Mutations in a nanobody designed against adenylate kinase

The target was a bacterial adenylate kinase: MTVFVAGVHGVGKTHLCQQYASAFPVLHESASSLIQRERTQTAWSLDKRVVDVNDNQNALFRAVRRIALEGDSLLLDGHFVLISESAEFIKLDVQVFESLGLRGVVLLEASPEVIVSRLEKRDYSKSAVNIEGFIKAERNNAENICGALGLNLEILYEPDFEEFSRAVLSMFNSVNREW

The starting binder was a nanobody (VHH): QVQLVESGGGPVEAGGSLRLSCAASGRTSSILGMAWFRQAPGKEREFLSVLFNPFRSTSIADSVKGRFTMSRDPAKITVYLQMNGLKPEDTAVYYCAAKTRPNGGRYTDPESYDDWGQGTQVTVSS

Backbone model:
């Protein structure tokens, strides 16, 4: 069972997800970490030469499916929109999210000023990124994909831990109306 | 407020088995998860197992993994602790706890739980 936590870099989703996994017995993984680990596990094949979006999507699907088959609940953080090397927005397709078997989506947002401040403190080299445009693109694609898949989407603006955890718990409990 | 009542404790010989029950009543719709702890004489309460969102999120302490199993009754707000291969060092008061608020405390920390039962004694003889 998987809940997806989305938001642009600098919004604070890793911190909240790590705190959640300490307070509730779920696995927390980022999509990038799962992809990297899954591809490293298959890197013993000498035929691997090219990394592309389809290979990453397949790796993510296998990792999430394996976790679900082992009976674990997963809090998966990631994005609906990626930034290319040329600073262009790449919208992820609905098929990526459909394959994950998501229970629901929590989208984290913050003011552009908070996000910029957090990115600058980490000495991030991509200062030319249009943060307001990125926030809008992330929200738009999240809304489109969740609407297409019939997924519950809850958007939280600069939540504290209690607000975040109530949203995540609601997503994990959406189909079990009895205790 | 949730009321919790443990049962099923008692004396048992080493190597034996016991099944503890914890029945919840009161405002049970507020329960986010239920856990088992134990407290041996002169020691702090020890986390054993927790179940959040039945069938979805569970954890069991390494010290009892493979011997203890937590489960629930889907028809009642009741959780169980099946204890197999009991040892004298398992002698303790066993407590059931309920979390009803999504606070930031660790699920292994007794202080993160809101309601507690009175406990049931388990005594394992050699």
């Amino acid at each position: 069972m998987t809940v997806f936590v989305a938001g642009v870099h600098g919004v604070g989703k890793t911190h909240l997800c790590q705190q959640y996994a300490s307070a509730f017995p779920v696995l927390h993984e980022s999509a990038s970490s799962l992809i990297q680990r899954e591809r490293t596990q298959t890197a013993w094949s000498l035929d691997k030469r090219v990394v592309d979006v389809n290979d990453n999507q397949n790796a993510l699907f296998r990792a999430v499916r394996r976790i679900a088959l082992e009976g674990d609940s997963l809090l998966l953080d990631g994005h609906f929109v990626l930034i290319s090397e040329s600073a262009e927005f790449i919208k992820l397709d609905v098929q990526v999210f459909e394959s994950l078997g998501l229970r629901g989506v929590v989208l984290l947002e913050a003011s552009p000023e908070v996000i910029v401040s957090r990115l600058e403190k980490r000495d991030y080299s991509k200062s030319a990124v249009n943060i307001e445009g990125f926030i809008k693109a992330e929200r738009n694609n999240a809304e489109n994909i969740c609407g297409a898949l019939g997924l519950n989407l809850e958007i939280l603006y600069e939540p504290d831990f209690e607000e975040f955890s109530r949203a995540v718990l609601s997503m994990f409990n959406s189909v079990n109306r009895e205790w | 407020q949730v009321q919790l009542v443990e049962s099923g404790g008692g004396p048992v010989e080493a190597g034996g088995s016991l099944r503890l029950s914890c029945a919840a009543s009161g405002r049970t719709s507020s329960i986010l998860g239920m856990a088992w702890f134990r407290q041996a004489p002169g020691k702090e309460r020890e986390f054993l197992s927790v179940l959040f969102n039945p069938f979805r999120s569970t954890s069991i302490a390494d010290s009892v993994k493979g011997r203890f199993t937590m489960s629930r009754d889907p028809a009642k707000i009741t959780v169980y602790l099946q204890m197999n291969g009991l040892k004298p060092e398992d002698t303790a008061v066993y407590y059931c706890a309920a979390k009803t608020r999504p606070n930031g405390g660790r699920y292994t920390d007794p202080e993160s739980y809101d309601d507690w039962g009175q406990g049931t004694q388990v005594t394992v003889s050699s």

Residues are numbered sequentially along each chain, not by an antibody scheme. All structures and effects on binding were computed, and none was tested experimentally.

The site combined two stretches of the target, the helix and loop from Gln19 to Val26 and the region from Phe161 to Trp179, with Met1 and the loop around Asp72 alongside. In the starting model, the binder's Ile31, Met34, Leu51, Arg72, Ile77 and Val79 gathered around target Trp179, and its Leu32 touched Leu169. Binder Phe52 in CDR2 lay against target Phe24 and Pro25, while Lys99, Pro102 and Tyr107 made contacts from CDR3. Each variant was compared with its parent, the best design up to that point.

In terms of binding the target, R56H/Y107D was predicted to make the binder far inferior to the parent. Binder Arg56 had no steady partner, but Tyr107 had made a backbone-to-backbone hydrogen bond with target Ser22 and covered Ala23, Phe24 and Pro25. The variant could not be placed reliably. A carboxylate may suit that nonpolar patch poorly, though the two mutations were not separated.

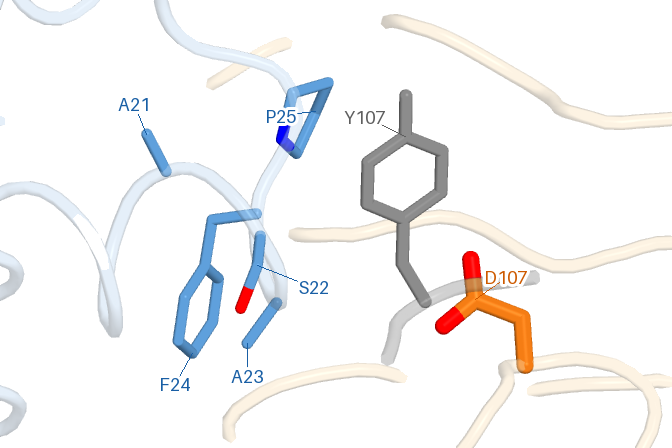
Y107D beside target residues Ala21 to Pro25, with the old side chain gray, the new one orange and the target's residues blue. In every panel, a dashed line is a polar contact in that particular model; the text goes by what most predictions agree on, which may be fewer bonds.

The P102E/Y107M variant was predicted to engage the target less strongly than the parent did. Binder Pro102 had rested against target Arg166, with a backbone hydrogen bond to Ser165. No dependable binding geometry emerged, so the cost could have come from losing the rigid proline, the aromatic ring or both.

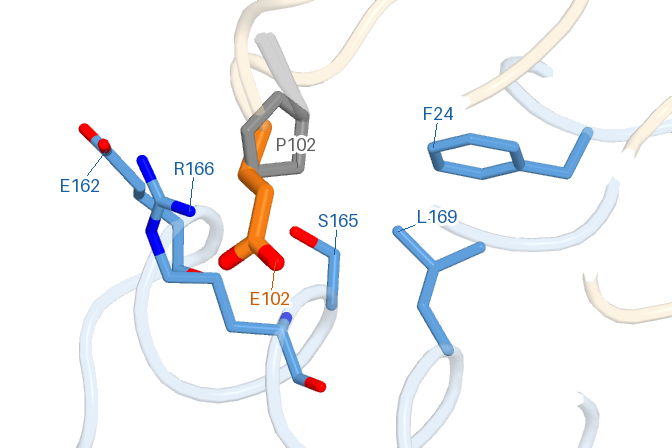
P102E, superimposed on the parent's pose, near target Phe24, Glu162, Ser165 and Arg166.

The modeled interface after R56P/Y107S was about as stable as before. Binder Ser107 only grazed target Ser22 and Ala23, Pro56 found no steady partner, and Lys99 left target Phe24. However, binder Pro54 and Phe55 gained contacts with target Arg177 and Pro25, respectively, which may have offset the lost ring. The starting design remained the parent.

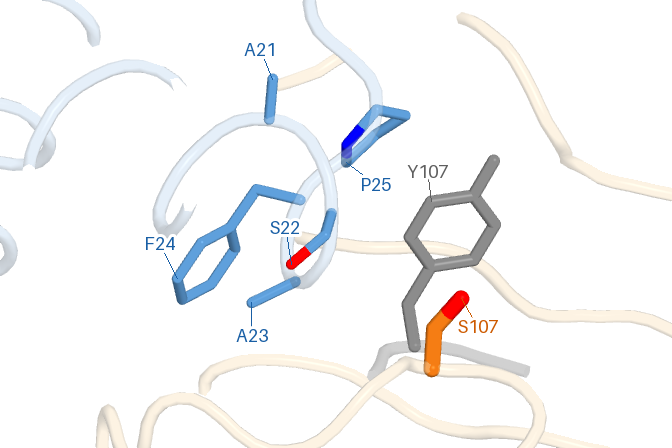
Y107S beside target residues Ala21 to Pro25.

With S57K in place, predicted binding was far stronger than for the parent. Ser57 in the binder's CDR2 had hardly reached target Pro25, whereas Lys57 formed a salt bridge with target Asp72. The long, positively charged side chain probably supplied an anchor that outweighed the loss of binder Lys99's contact with Phe24. This variant became the parent.

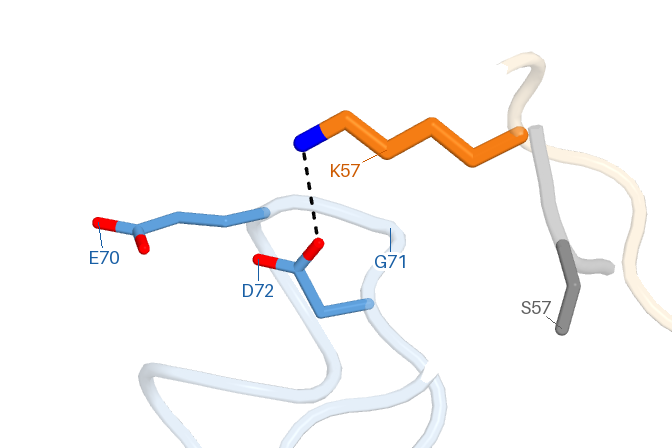
S57K near target Glu70, Gly71 and Asp72, with the old binder superimposed on the new pose.

When introduced into this binder, Y107L severely impaired computed binding. No convincing placement was found. Leucine is hydrophobic too, so nonpolar character alone apparently could not replace the flat ring spread over target Ala23, Phe24 and Pro25.

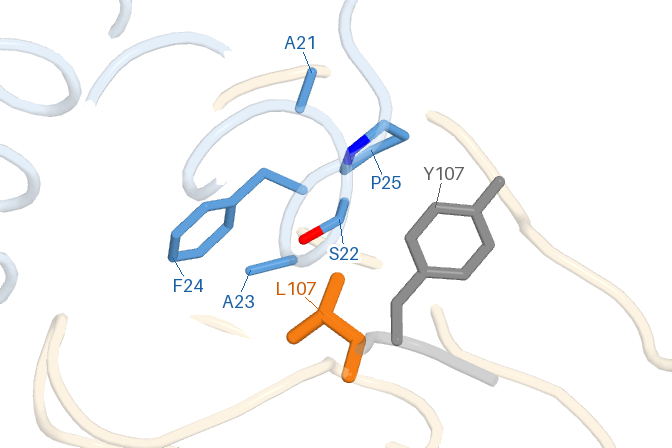
Y107L beside target Ser22, Ala23, Phe24 and Pro25.

V50L/P102L left the binder on par with the parent in predicted binding. Its Leu50 settled against target Pro25, which valine had only brushed. Binder Pro102 had touched target Glu162 and Arg166 in this parent, and Leu102 met Phe24, Ser165 and Arg166. Other contacts shifted, with target Leu169 losing binder Leu32 and Phe55 but gaining Phe52. Gains and losses seemed to cancel, and the pair was not kept.

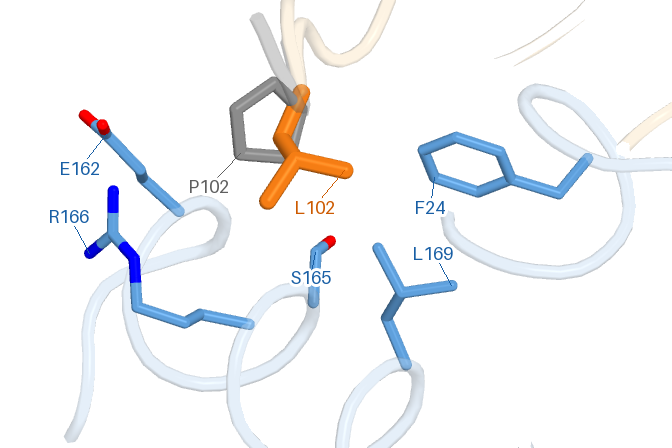
P102L among target Phe24, Glu162, Ser165, Arg166 and Leu169.

The interface after P54F/Y107K was predicted to be less stable. In this parent, binder Pro54 sat against target Met1, Phe172 and Asn173, while the bulkier Phe54 met Asn173 and Arg177. Binder Lys107 kept the backbone bond to target Ser22 and the contact with Ala23, but no longer covered Phe24 or Pro25. Lost nonpolar packing at either position could explain the decline.

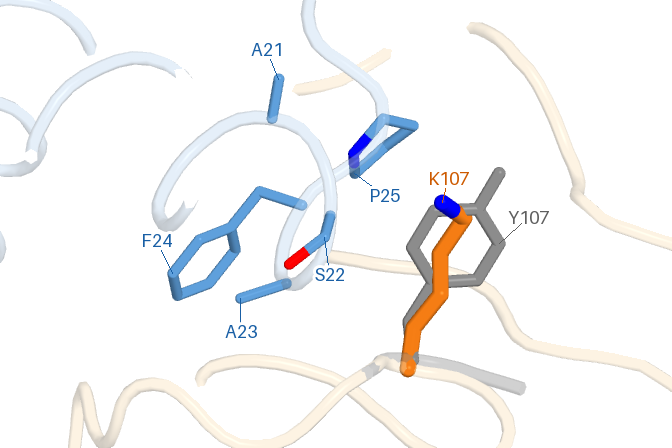
Y107K beside target residues Ala21 to Pro25.

With I31T/L32E in CDR1, computed binding was far weaker than for the parent. Binder Ile31 had touched target Trp179, and Leu32 had touched Leu169. The variant's position on the target was uncertain. Polar and charged groups are costly to bury against such hydrophobic partners, so either mutation may have contributed.

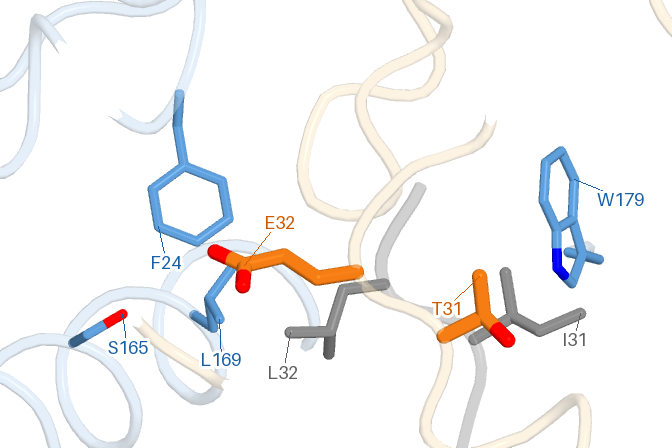
I31T/L32E, superimposed on the parent's pose, near target Phe24, Ser165, Leu169 and Trp179.

Introducing F52L greatly impaired predicted binding. Binder Leu52 still touched target Phe24 and Pro25, so its own partners did not explain the drop. Elsewhere, binder Leu32 lost target Leu169, and Pro102 lost Glu162 and Arg166. The aromatic ring may have helped seat the binder so that its other loops could reach the target.

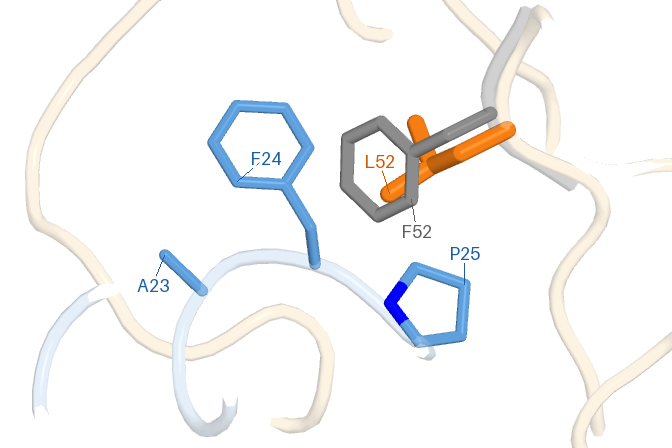
F52L next to target Ala23, Phe24 and Pro25.

In terms of predicted binding, F55S made the binder far inferior to the parent. Its Phe55 had nestled among target Tyr20, Phe24, Val26, Ser73, Leu169 and Phe172, a largely hydrophobic pocket joining both stretches of the site. The variant gave no trustworthy complex, plausibly because a small, polar serine could not fill that space.

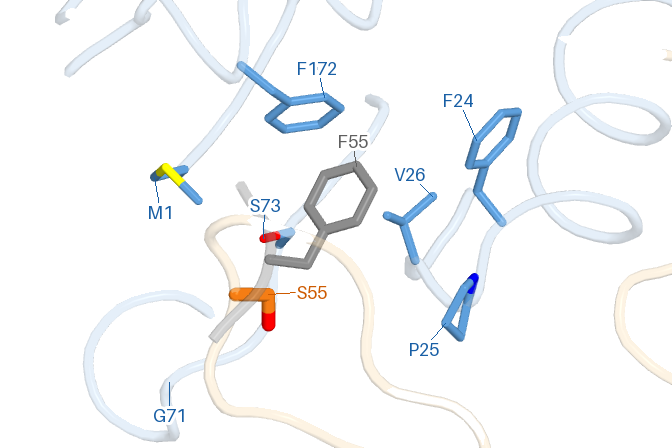
F55S among target Met1, Phe24, Val26, Ser73 and Phe172.

The F52Y/P54D variant was expected to engage the target far less strongly than the parent did. Binder Tyr52 added a hydrogen bond to target Tyr20 and a contact with Val26, but Asp54 retained only Asn173 of proline's partners. Binder Phe55 also lost target Phe24, Val26 and Ser73. The new hydrogen bond apparently could not repay the disturbed packing around the pocket.

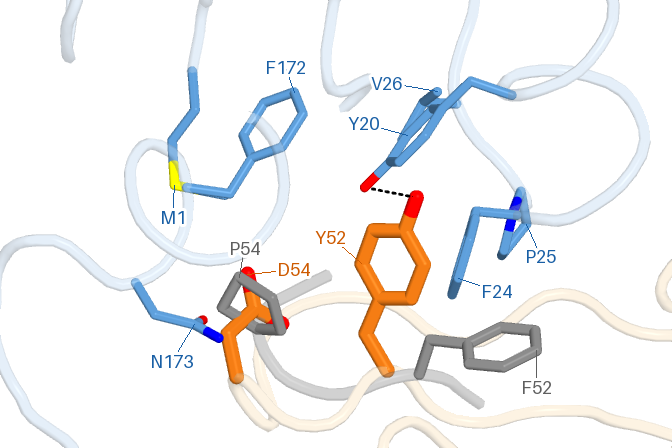
F52Y/P54D near target Met1, Tyr20, Phe24, Val26, Phe172 and Asn173.

The modeled interface after M34Y/P54Q was less stable. Unlike methionine, binder Tyr34 made no lasting contact with target Trp179, and Ile31 and Leu51 lost that tryptophan too, perhaps because the larger ring disrupted the cluster. Binder Gln54 meanwhile traded target Met1 and Phe172 for Leu169, so neither mutation could be singled out.

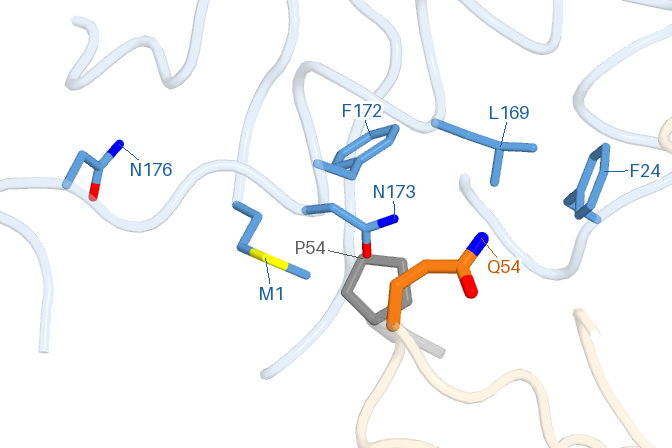
P54Q near target Met1, Leu169, Phe172 and Asn173.

With F52Y alone, predicted binding was far weaker than for the parent. The binder could not be positioned with confidence. Tyrosine adds only a hydroxyl, which suggested that the space beside target Phe24 and Pro25 tolerated little extra length or polarity.

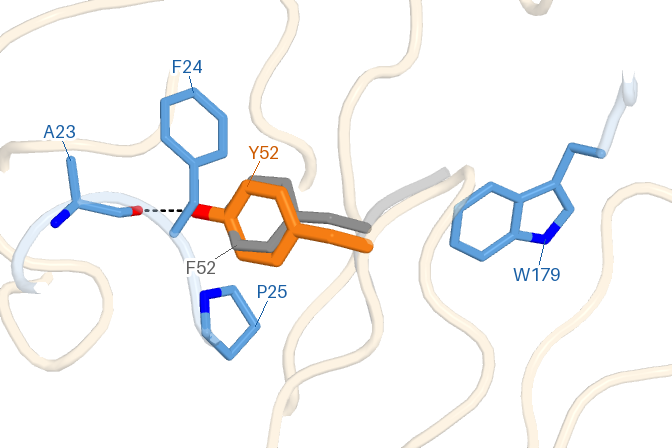
F52Y with target Ala23, Phe24, Pro25 and Trp179.

When introduced together, F52Y/G105A impaired computed binding. Binder Tyr52 stayed against target Phe24 and Pro25 and hydrogen bonded to the backbone of Ala23. Binder Ala105, like the glycine before it, only skimmed target Ser22 and Ala23. These contacts did not account for the decline, although it agreed with the other Tyr52 variants.

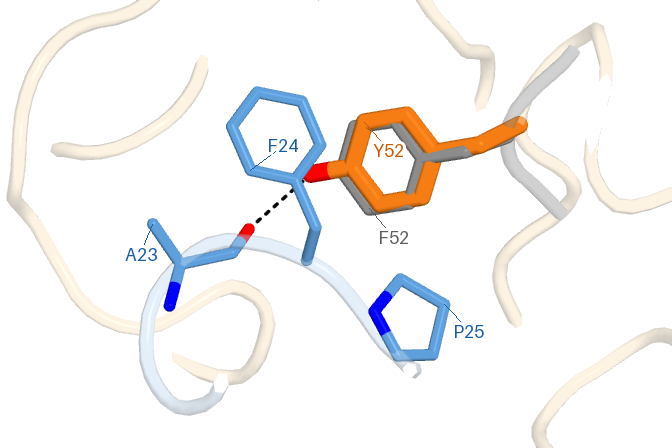
F52Y next to target Ala23, Phe24 and Pro25.

In terms of binding the target, R56D/P102L was predicted to make the binder superior to the parent. Where binder Arg56 had lacked a steady partner, Asp56 formed a salt bridge with target Arg177, and nearby Asn53 gained a hydrogen bond to that arginine's backbone. Binder Leu102 again met target Phe24, Ser165 and Arg166, while Leu32 lost Leu169. Charge pairing was a plausible contributor, since P102L had brought no gain alongside V50L, but neither mutation was tested alone. Both were kept.

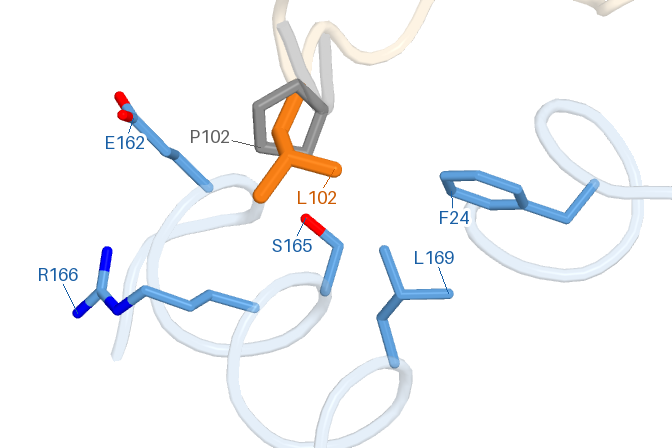
P102L beside target Phe24, Glu162, Ser165 and Arg166.

The best design overall carried R56D/S57K/P102L, had a confidently modeled interface, and was predicted to bind far better than the starting nanobody: QVQLVESGGGPVEAGGSLRLSCAASGRTSSILGMAWFRQAPGKEREFLSVLFNPFDKTSIADSVKGRFTMSRDPAKITVYLQMNGLKPEDTAVYYCAAKTRLNGGRYTDPESYDDWGQGTQVTVSS

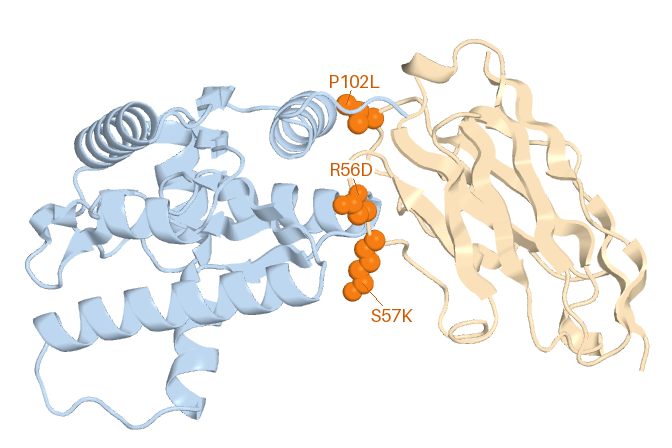
The final complex, with the target pale blue, the binder pale orange and the side chains from R56D/S57K/P102L as orange spheres.

Against this target, the predictions favored a hydrophobic core flanked by complementary charges. In the binder's CDR2, that meant phenylalanine at 52 against target Phe24 and Pro25, and at 55 in the pocket lined by Phe24, Val26, Leu169 and Phe172. Lysine at 57, facing target Asp72, gave the clearest gain. In CDR3, tyrosine at 107 was generally preferred, although serine was tolerated together with R56P. With less certainty, because the evidence came from paired mutations, the models favored aspartate at 56 facing target Arg177, proline at 54, leucine or proline at 102, and nonpolar side chains at 31, 32 and 34 near target Trp179 and Leu169. They argued against shrinking either phenylalanine, adding a hydroxyl at 52, or placing charges against the site's nonpolar surfaces.